The target is a DUF1801 domain-containing protein from an unclassified Chryseobacterium.

Target sequence: MEQYNPFVDEYIEKSQEFAQPILAHIREVVHEVCPEIEEAIKWKFPTFMYKGKILCSMVSFKAYCSMGFWLHDDMKTIKNLETDVEKTNMFSLGKITKLEDLPSKPLLKKIILEAVELTEMGVKLKKASPSKVEIEVPDYFQKV

Starting minibinder: QEAETLEEIVRRVLKAMKDAEPEEMLFTAWSILIKMMQRNEDLTPEIVDALMDIIEEVFEEFEESGGLSRKEFKKKLTKRFKKFLRQ

Modelled complex:
């Protein structure tokens, strides 16, 4: 899997003109936060893969874009966003029609970083990490 | 428990398709499966990824056939989900 996939380039170029700068911005921020990120096209839309796991996806429709995170319900940074996310079947960041509908760049980075961290922890926890005493986590990470 | 979980997955995906516009269907199915994963420990990220691949494959077949037959989509999706989950 490639870090920069030409089919994601093609997806952005074929999207509506309003969406192109939005999708490009999301892509840029994902790579800034996660230099190891790899790109795929899954289910017809750009999907960002971290260490073989789906991290998040972005999509463009006729009238709006969206971005969704695989671990959405475990993410504290998304929980308090005022978006359409509470509506049952939609998207972590709601409906995006312009750049300012996205979280600010610093907040978007924080959201993506949390997804990265949960992906790492989720793999460990599912392989049975029953005791926190066995987990080597620095104290300042636990307090933050 | 597996049979009930499979029927629930199929039912929720088909319900979401009923209300979604065609181009939103795959992303809507993605959203439903993520929520179900968090309620069901047996639905790991790897399993949900595989289920989404199946949904995409069945959706592609119906698009290329020119069909919007919900009955055939449901039948094929249920058959492929059942085959996958019994492995």
């Amino acid at each position: 899997m490639e870090q920069y996939n030409p089919f994601v380039d093609e997806y952005i170029e074929k999207s509506q003109e309003f969406a192109q700068p939005i999708l490009a911005h999301i892509r840029e921020v994902v790579h800034e936060v996660c230099p190891e990120i790899e790109e795929a096209i899954k289910w017809k839309f750009p999907t960002f893969m971290y260490k073989g796991k789906i991290l998040c996806s972005m999509v463009s429709f006729k009238a709006y874009c969206s971005m969704g995170f695989w671990l959405h319900d475990d993410m504290k940074t998304i929980k308090n966003l005022e978006t359409d996310v509470e509506k049952t079947n939609m998207f972590s960041l709601g409906k995006i029609t312009k750049l300012e509908d996205l979280p600010s760049k610093p907040l978007l980075k924080k959201i993506i970083l949390e997804a990265v961290e949960l992906t790492e922890m989720g793999v460990k926890l599912k392989k049975a990490s029953p005791s926190k005493v066995e987990i080597e986590v620095p104290d300042y990470f636990q307090k933050v | 428990q597996e049979a009930e979980t499979l029927e629930e997955i199929v039912r929720r995906v088909l319900k979401a398709m009923k209300d979604a516009e065609p181009e939103e269907m795959l992303f809507t199915a993605w959203s439903i499966l993520i929520k179900m994963m968090q309620r069901n420990e047996d639905l790991t990220p790897e399993i949900v990824d595989a289920l989404m691949d199946i949904i995409e494959e069945v959706f592609e077949e119906f698009e290329e056939s020119g069909g919007l037959s919900r009955k055939e989509f449901k039948k094929k999706l249920t058959k492929r989900f059942k085959k996958f989950l019994r492995q």

All structures and binding effects described here are computed, and none has been measured.

## Candidate 1: T28N/M52Y

In the starting binder, Thr28 on helix 2 makes no lasting contact with the target, while Met52 on helix 3 rests against target Trp43. With both replaced, predicted binding is much weaker, and the binder cannot be placed reliably. Methionine can bend around an indole ring, and a rigid, polar tyrosine may fit less easily, although Asn28 could also be responsible.

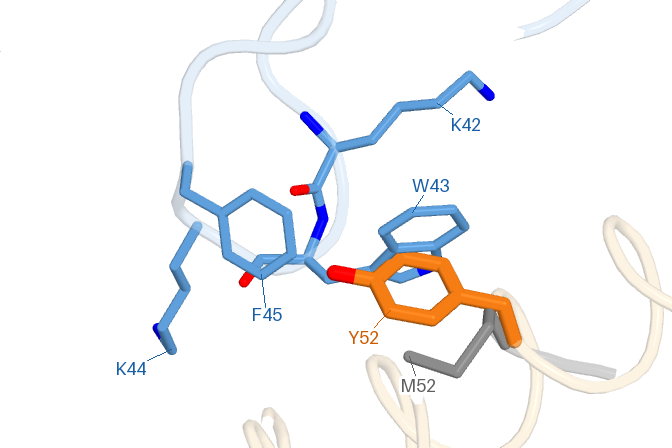
M52Y overlaid on the earlier pose near target Trp43 and Lys44, with the old side chain gray, the new one orange and target residues blue. Here and below, any dashes link polar atoms that lie close in one sampled model; the discussion ignores those that don't recur across predictions.

## Candidate 2: F27R/M52A

Binder Phe27, on helix 2, sits among target Phe45, Val59, Phe61 and Phe91, and Met52 leans on target Trp43. The calculation strongly disfavors this candidate and finds no dependable binding arrangement. Both changes plausibly cost hydrophobic contact: arginine brings a charge into a nonpolar patch, and alanine offers the tryptophan little surface.

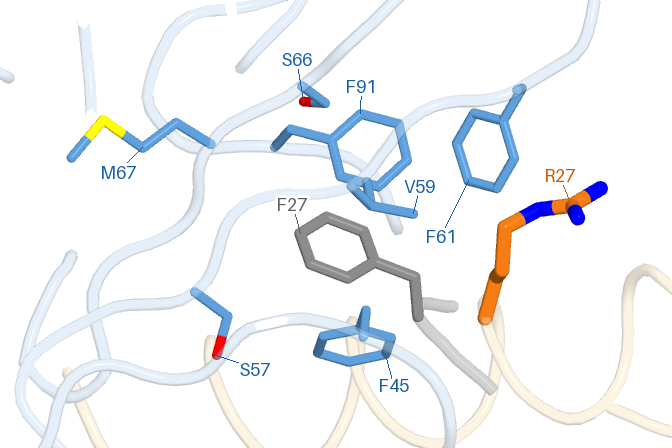
F27R overlaid on the earlier pose among target Phe45, Val59, Phe61 and Phe91.

## Candidate 3: E23I/L26I/E46Y

On binder helix 2, Glu23 touches target Phe61 and hydrogen-bonds to the backbone of Lys62, while Leu26 lies against target Lys44. Binder Glu46, on helix 3, has no regular partner. Predicted binding is far weaker, and the complex is poorly defined. An isoleucine side chain cannot hydrogen-bond at position 23, and its branching near the backbone may suit the helix less well at either site.

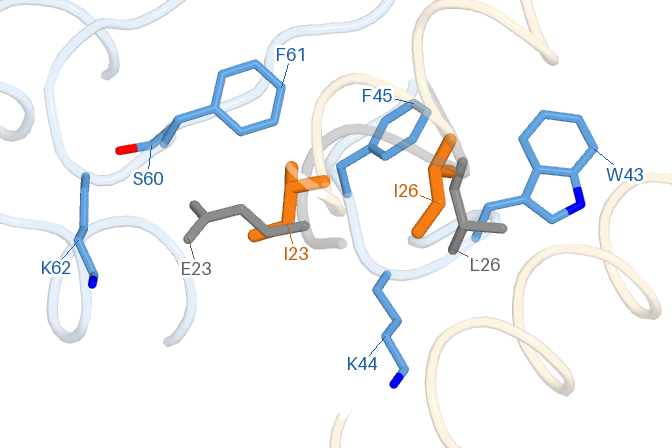
E23I and L26I near target Lys44, Phe61 and Lys62.

## Candidate 4: E23K/K35D/E46Y

Binder Glu23 loses its carboxylate beside target Phe61 and Lys62, and the unengaged Glu46 again becomes tyrosine. Binder Lys35, on helix 2, only grazes target Asp73 and Asn89. This combination is disfavored by the calculation.

Lys23 merely brushes target Tyr11, Ser60 and Phe61, without the backbone hydrogen bond, and Asp35 finds no partner. Tyr46 reaches target Pro138, apparently too little to compensate. Like charges may also matter, with Lys23 near target Lys62 and Asp35 near target Asp73.

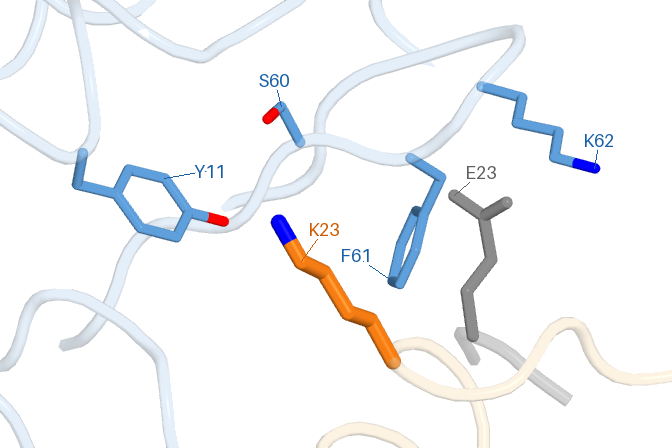
E23K near target Tyr11, Ser60, Phe61 and Lys62.

## Candidate 5: M52F/E60F

Both changes fall on binder helix 3, where Met52 contacts target Trp43 and Glu60 forms a salt bridge with target Lys44. Predicted binding is weaker, and the binder's position becomes uncertain. Phenylalanine cannot supply the charge at position 60. Larger and smaller replacements for Met52 have now both accompanied losses, suggesting a need for its flexible shape, though none comes alone.

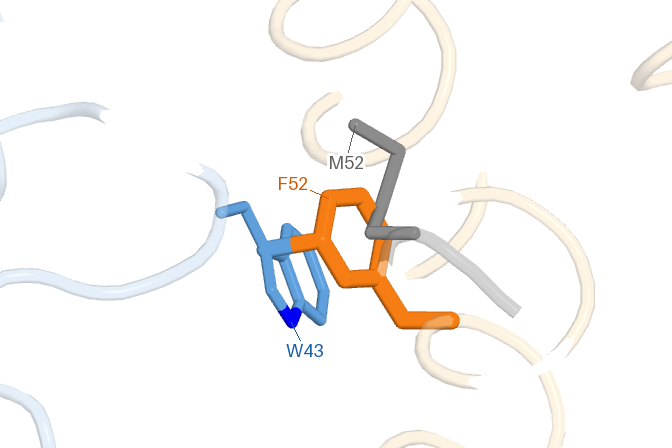
M52F beside target Trp43.

## Candidate 6: L26W/D49Y

Binder Leu26 lies along target Lys44. On helix 3, binder Asp49 pairs with the charge of target Lys42 and touches Trp43. The candidate is heavily disfavored by the calculation, which yields no trustworthy complex. Two bulky rings may crowd this stretch of target loop, and tyrosine also gives up the salt bridge.

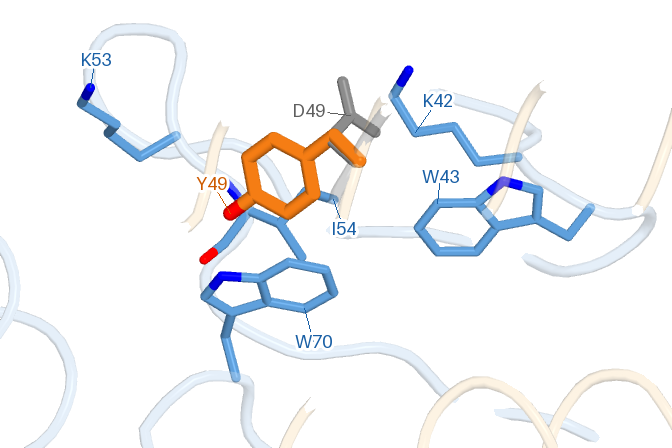
D49Y overlaid on the earlier pose near target Lys42, Trp43 and Trp70.

## Candidate 7: E24M/L26S

Binder Glu24, on helix 2, rests against target Phe61 and hydrogen-bonds to Tyr64, while Leu26 meets target Lys44. Predicted binding becomes much weaker, with no clear placement of the binder. Methionine is a poor partner for a tyrosine hydroxyl, and serine offers little to the hydrocarbon part of a lysine. Either could contribute.

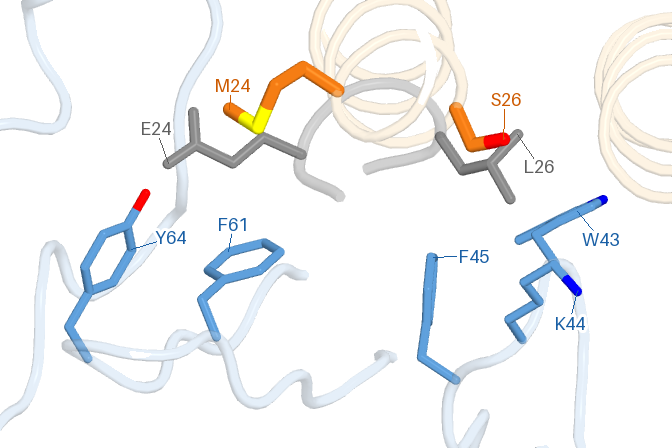
E24M and L26S overlaid on the earlier pose near target Lys44, Phe61 and Tyr64.

## Candidate 8: E24S/Q38E/E56L

Besides binder Glu24, the partner of target Phe61 and Tyr64, this candidate alters Gln38 on helix 2, which touches target Asp73, and Glu56 on helix 3, which touches target Trp43. Predicted binding is weaker.

The binder adopts a different pose, in which Ser24 has no lasting contact, Glu38 skims target Trp70, and Leu56 settles against target Lys44 and Phe45. Losing the Tyr64 hydrogen bond and bringing an acid toward Asp73 could both unsettle the original arrangement.

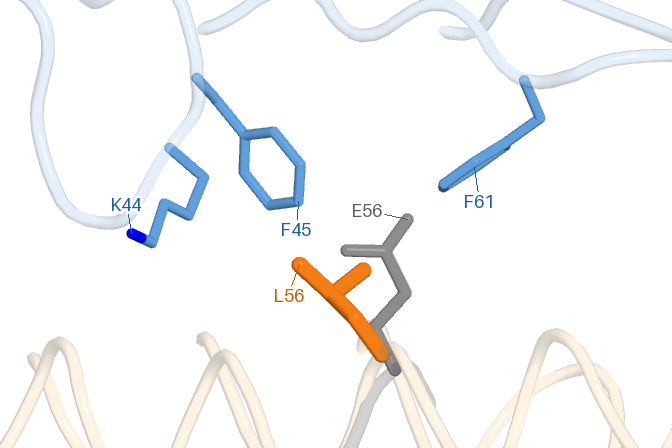
E56L near target Lys44, Phe45 and Phe61, with the old binder overlaid on the new pose.

## Candidate 9: D19K/E60D

Binder Asp19, on helix 1, does not engage the target, whereas Glu60 lies against target Lys44 and forms a salt bridge with it. Predicted binding is stronger, and this candidate replaces the starting binder as the best design so far.

Lys19 is also unengaged, and the shorter Asp60 keeps the salt bridge. As the pose shifts, binder Glu56 gains its own salt bridge to Lys44, and binder Glu24 adds side-chain packing with target Tyr64. A better arrangement of acids around Lys44 may explain the gain, but the two changes cannot be separated.

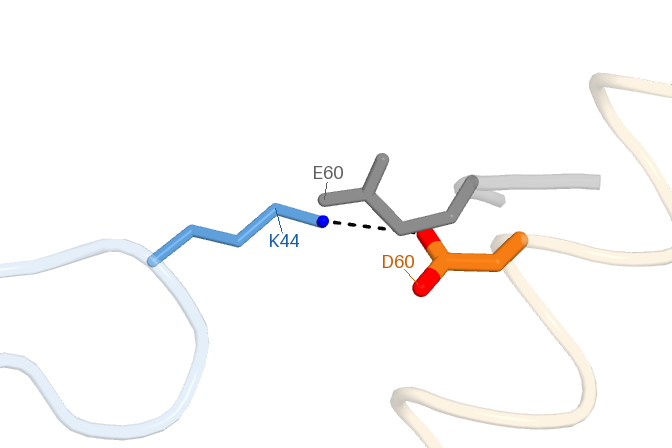
E60D beside target Lys44.

## Candidate 10: E24D/D49L

In the best design so far, Glu24 contacts target Phe61 and Tyr64, hydrogen-bonding to the latter, and Asp49 meets target Lys42 and Trp43. The calculation strongly disfavors replacing them and cannot settle on a pose. Aspartate keeps the charge at position 24 but shortens its reach, while leucine removes the charge that pairs with Lys42.

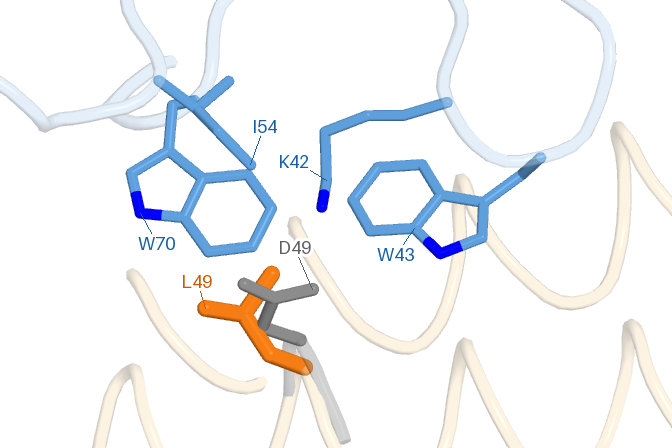
D49L overlaid on the earlier pose near target Lys42, Trp43 and Trp70.

## Candidate 11: E24D/D49N/E56K

Binder Glu24 is again shortened beside target Phe61 and Tyr64. Binder Asp49 and Glu56, which both touch target Trp43, form salt bridges with target Lys42 and Lys44, respectively. Predicted binding is far weaker, and no reliable complex emerges. Neutralizing one acid and reversing the other probably makes helix 3 a poor match for this positively charged loop, though Asp24 may share the cost.

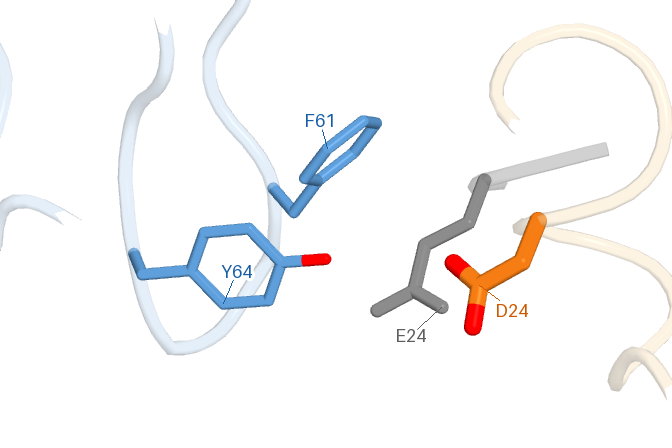
E24D overlaid on the earlier pose beside target Phe61 and Tyr64.

## Candidate 12: K15Y/E24R

Binder Lys15, on helix 1, has no regular target contact, while Glu24 sits against target Phe61 and Tyr64. The pair of changes is strongly disfavored by the calculation.

Tyr15 remains unengaged. Arg24 still touches both rings, but the hydrogen bond to Tyr64 is gone, and in the shifted pose binder Glu23 no longer lies against target Lys62. Length alone seems insufficient at position 24.

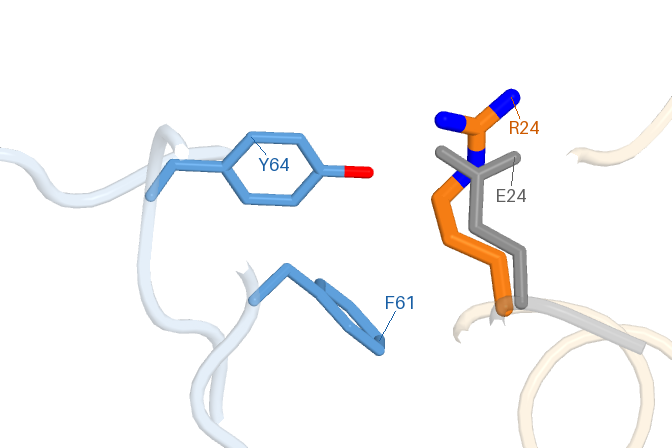
E24R beside target Phe61 and Tyr64, with the old binder overlaid on the new pose.

## Candidate 13: I32L/I34A/K35R

All three changes lie on binder helix 2. In the best design so far, Ile32 has no lasting target contact, Ile34 touches target Trp70, and Lys35 forms a salt bridge with target Asp73. The calculation favors this candidate, so all three are carried forward.

Leu32 stays unengaged, Ala34 still meets Trp70, and Arg35 keeps the salt bridge while lying against target His72 and Asp73. The pose shifts, bringing binder Phe27 to target Ser57 and Met67, and binder Met37 to target Leu125. The smaller alanine may let the helix sit closer while arginine offers a broader contact surface, but neither effect is isolated.

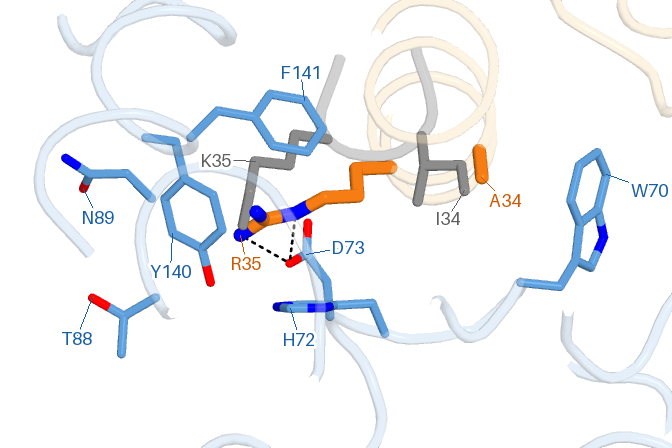
K35R and I34A near target Trp70, His72 and Asp73.

## Candidate 14: W30N/Q38K

Binder Trp30, on helix 2, now spans target Trp43, Phe45, Ser57, Gly68 and Trp70. Binder Gln38 hydrogen-bonds to the backbone of target Trp70 and touches Leu71, Asp73 and Leu125. Predicted binding is much weaker once they are replaced.

Asn30 retains only Trp43, while Lys38 gains a salt bridge to Asp73 but loses the other partners. In the shifted pose, binder Phe27 trades target Ser57 and Met67 for Met90, and binder Ser31 leaves target Phe91. A surface salt bridge probably cannot make up for so much lost packing.

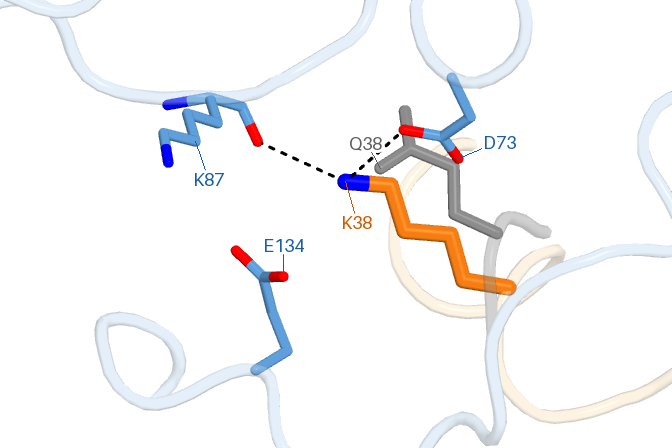
Q38K near target Asp73, Lys87 and Glu134, with the old binder overlaid on the new pose.

## Candidate 15: E41S/A50D

Neither binder Glu41, in a loop, nor Ala50, on helix 3, is in regular contact with the target. Predicted binding is stronger, making this the best design so far. The new residues are equally unengaged, and as the pose shifts, binder Met37 and Gln38 lose touch with target Leu125. The contacts do not explain the gain.

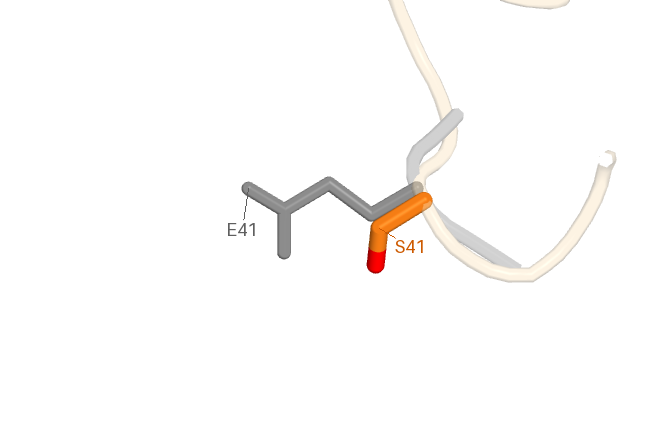
E41S with the old binder overlaid on the new pose and no target residue close enough to show.

## Candidate 16: Q1H/T28V

Gln1, at the binder's N-terminus, has no target partner, while binder Thr28 now touches target Met90. The calculation disfavors the candidate. His1 is likewise unengaged, and Val28 reaches both Met90 and target Phe91 as the pose shifts. The contacts give no clear reason for the loss, and show that added hydrophobic contact need not improve a prediction.

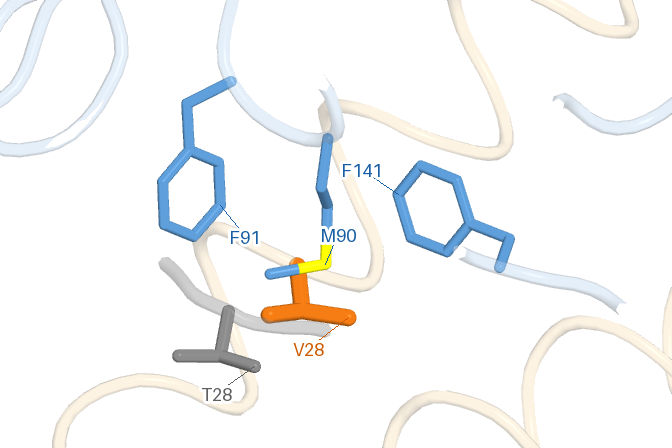
T28V near target Met90, Phe91 and Phe141.

## Candidate 17: E24D/R35Q

Binder Glu24 touches target Phe61 and hydrogen-bonds to Tyr64, while binder Arg35 lies against target His72 and forms a salt bridge with Asp73. Predicted binding is far weaker with these changes.

Asp24 keeps the hydrogen bond but loses Phe61, and Gln35 only skims Asp73 and the target loop from Thr88 to Phe91. In the shifted pose, binder Gln38 regains its hydrogen bond to the Trp70 backbone, but binder Phe27 leaves target Met67 and Ser31 leaves target Phe91. Helix 2 seems to be held less well at both altered sites.

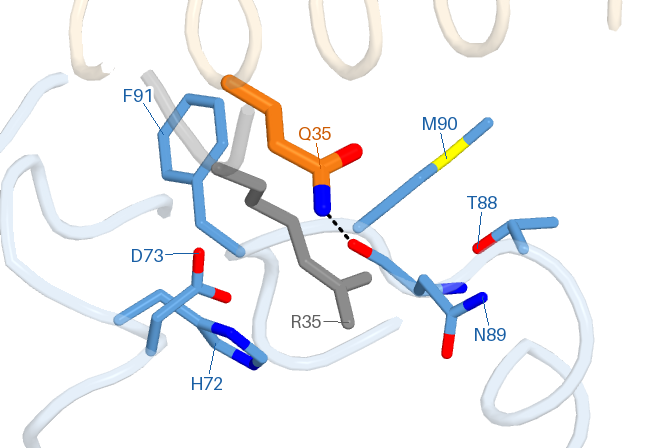
R35Q near target His72, Asp73, Asn89 and Phe91.

## What the target asks of a binder

The best design overall is candidate 15, which carries D19K/I32L/I34A/K35R/E41S/A50D/E60D. Its predicted binding is much stronger than that of the starting binder, and its interface is modelled with confidence.

Final sequence: QEAETLEEIVRRVLKAMKKAEPEEMLFTAWSLLARMMQRNSDLTPEIVDDLMDIIEEVFDEFEESGGLSRKEFKKKLTKRFKKFLRQ

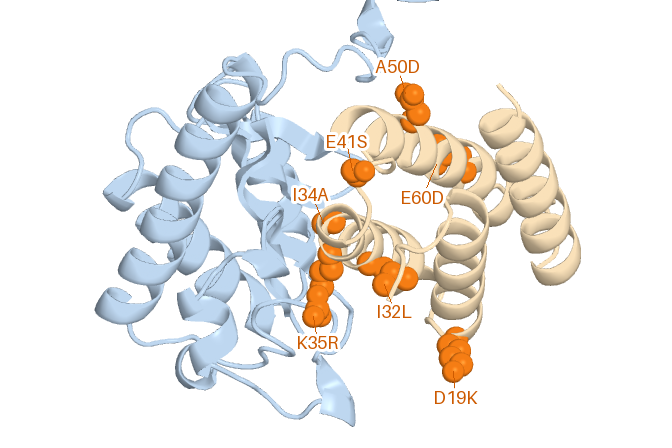
The final complex, with the target pale blue, the binder pale orange and side chains that differ from the start as orange spheres.

The predictions favor an aromatic center on binder helix 2, with Phe27 among target Phe45, Val59, Phe61, Met67 and Phe91, and Trp30 reaching between target Trp43 and Trp70. Binder Met37, Pro45 and Val48 add nonpolar contact with Trp70, and alanine suffices at position 34. Binder Leu26 against target Lys44 and Met52 against target Trp43 are best kept, since larger and smaller replacements alike accompany weaker predicted binding.

Around this center, the calculation favors matched polar groups. Binder Glu23 hydrogen-bonds to the backbone of target Lys62, and Glu24 has both the reach for target Phe61 and an acceptor for Tyr64. Position 35 suits a positive side chain, here arginine, opposite target Asp73. Helix 3 suits acids, with binder Asp49 and Asp53 at target Trp43, and Glu56 and Asp60 paired with target Lys44.

The predictions argue against polar replacements for the central aromatics, bulky rings at positions 26, 49 and 52, and removing or reversing the interface charges. Every candidate combines changes, so these preferences are inferred from patterns, and none is established for a single residue.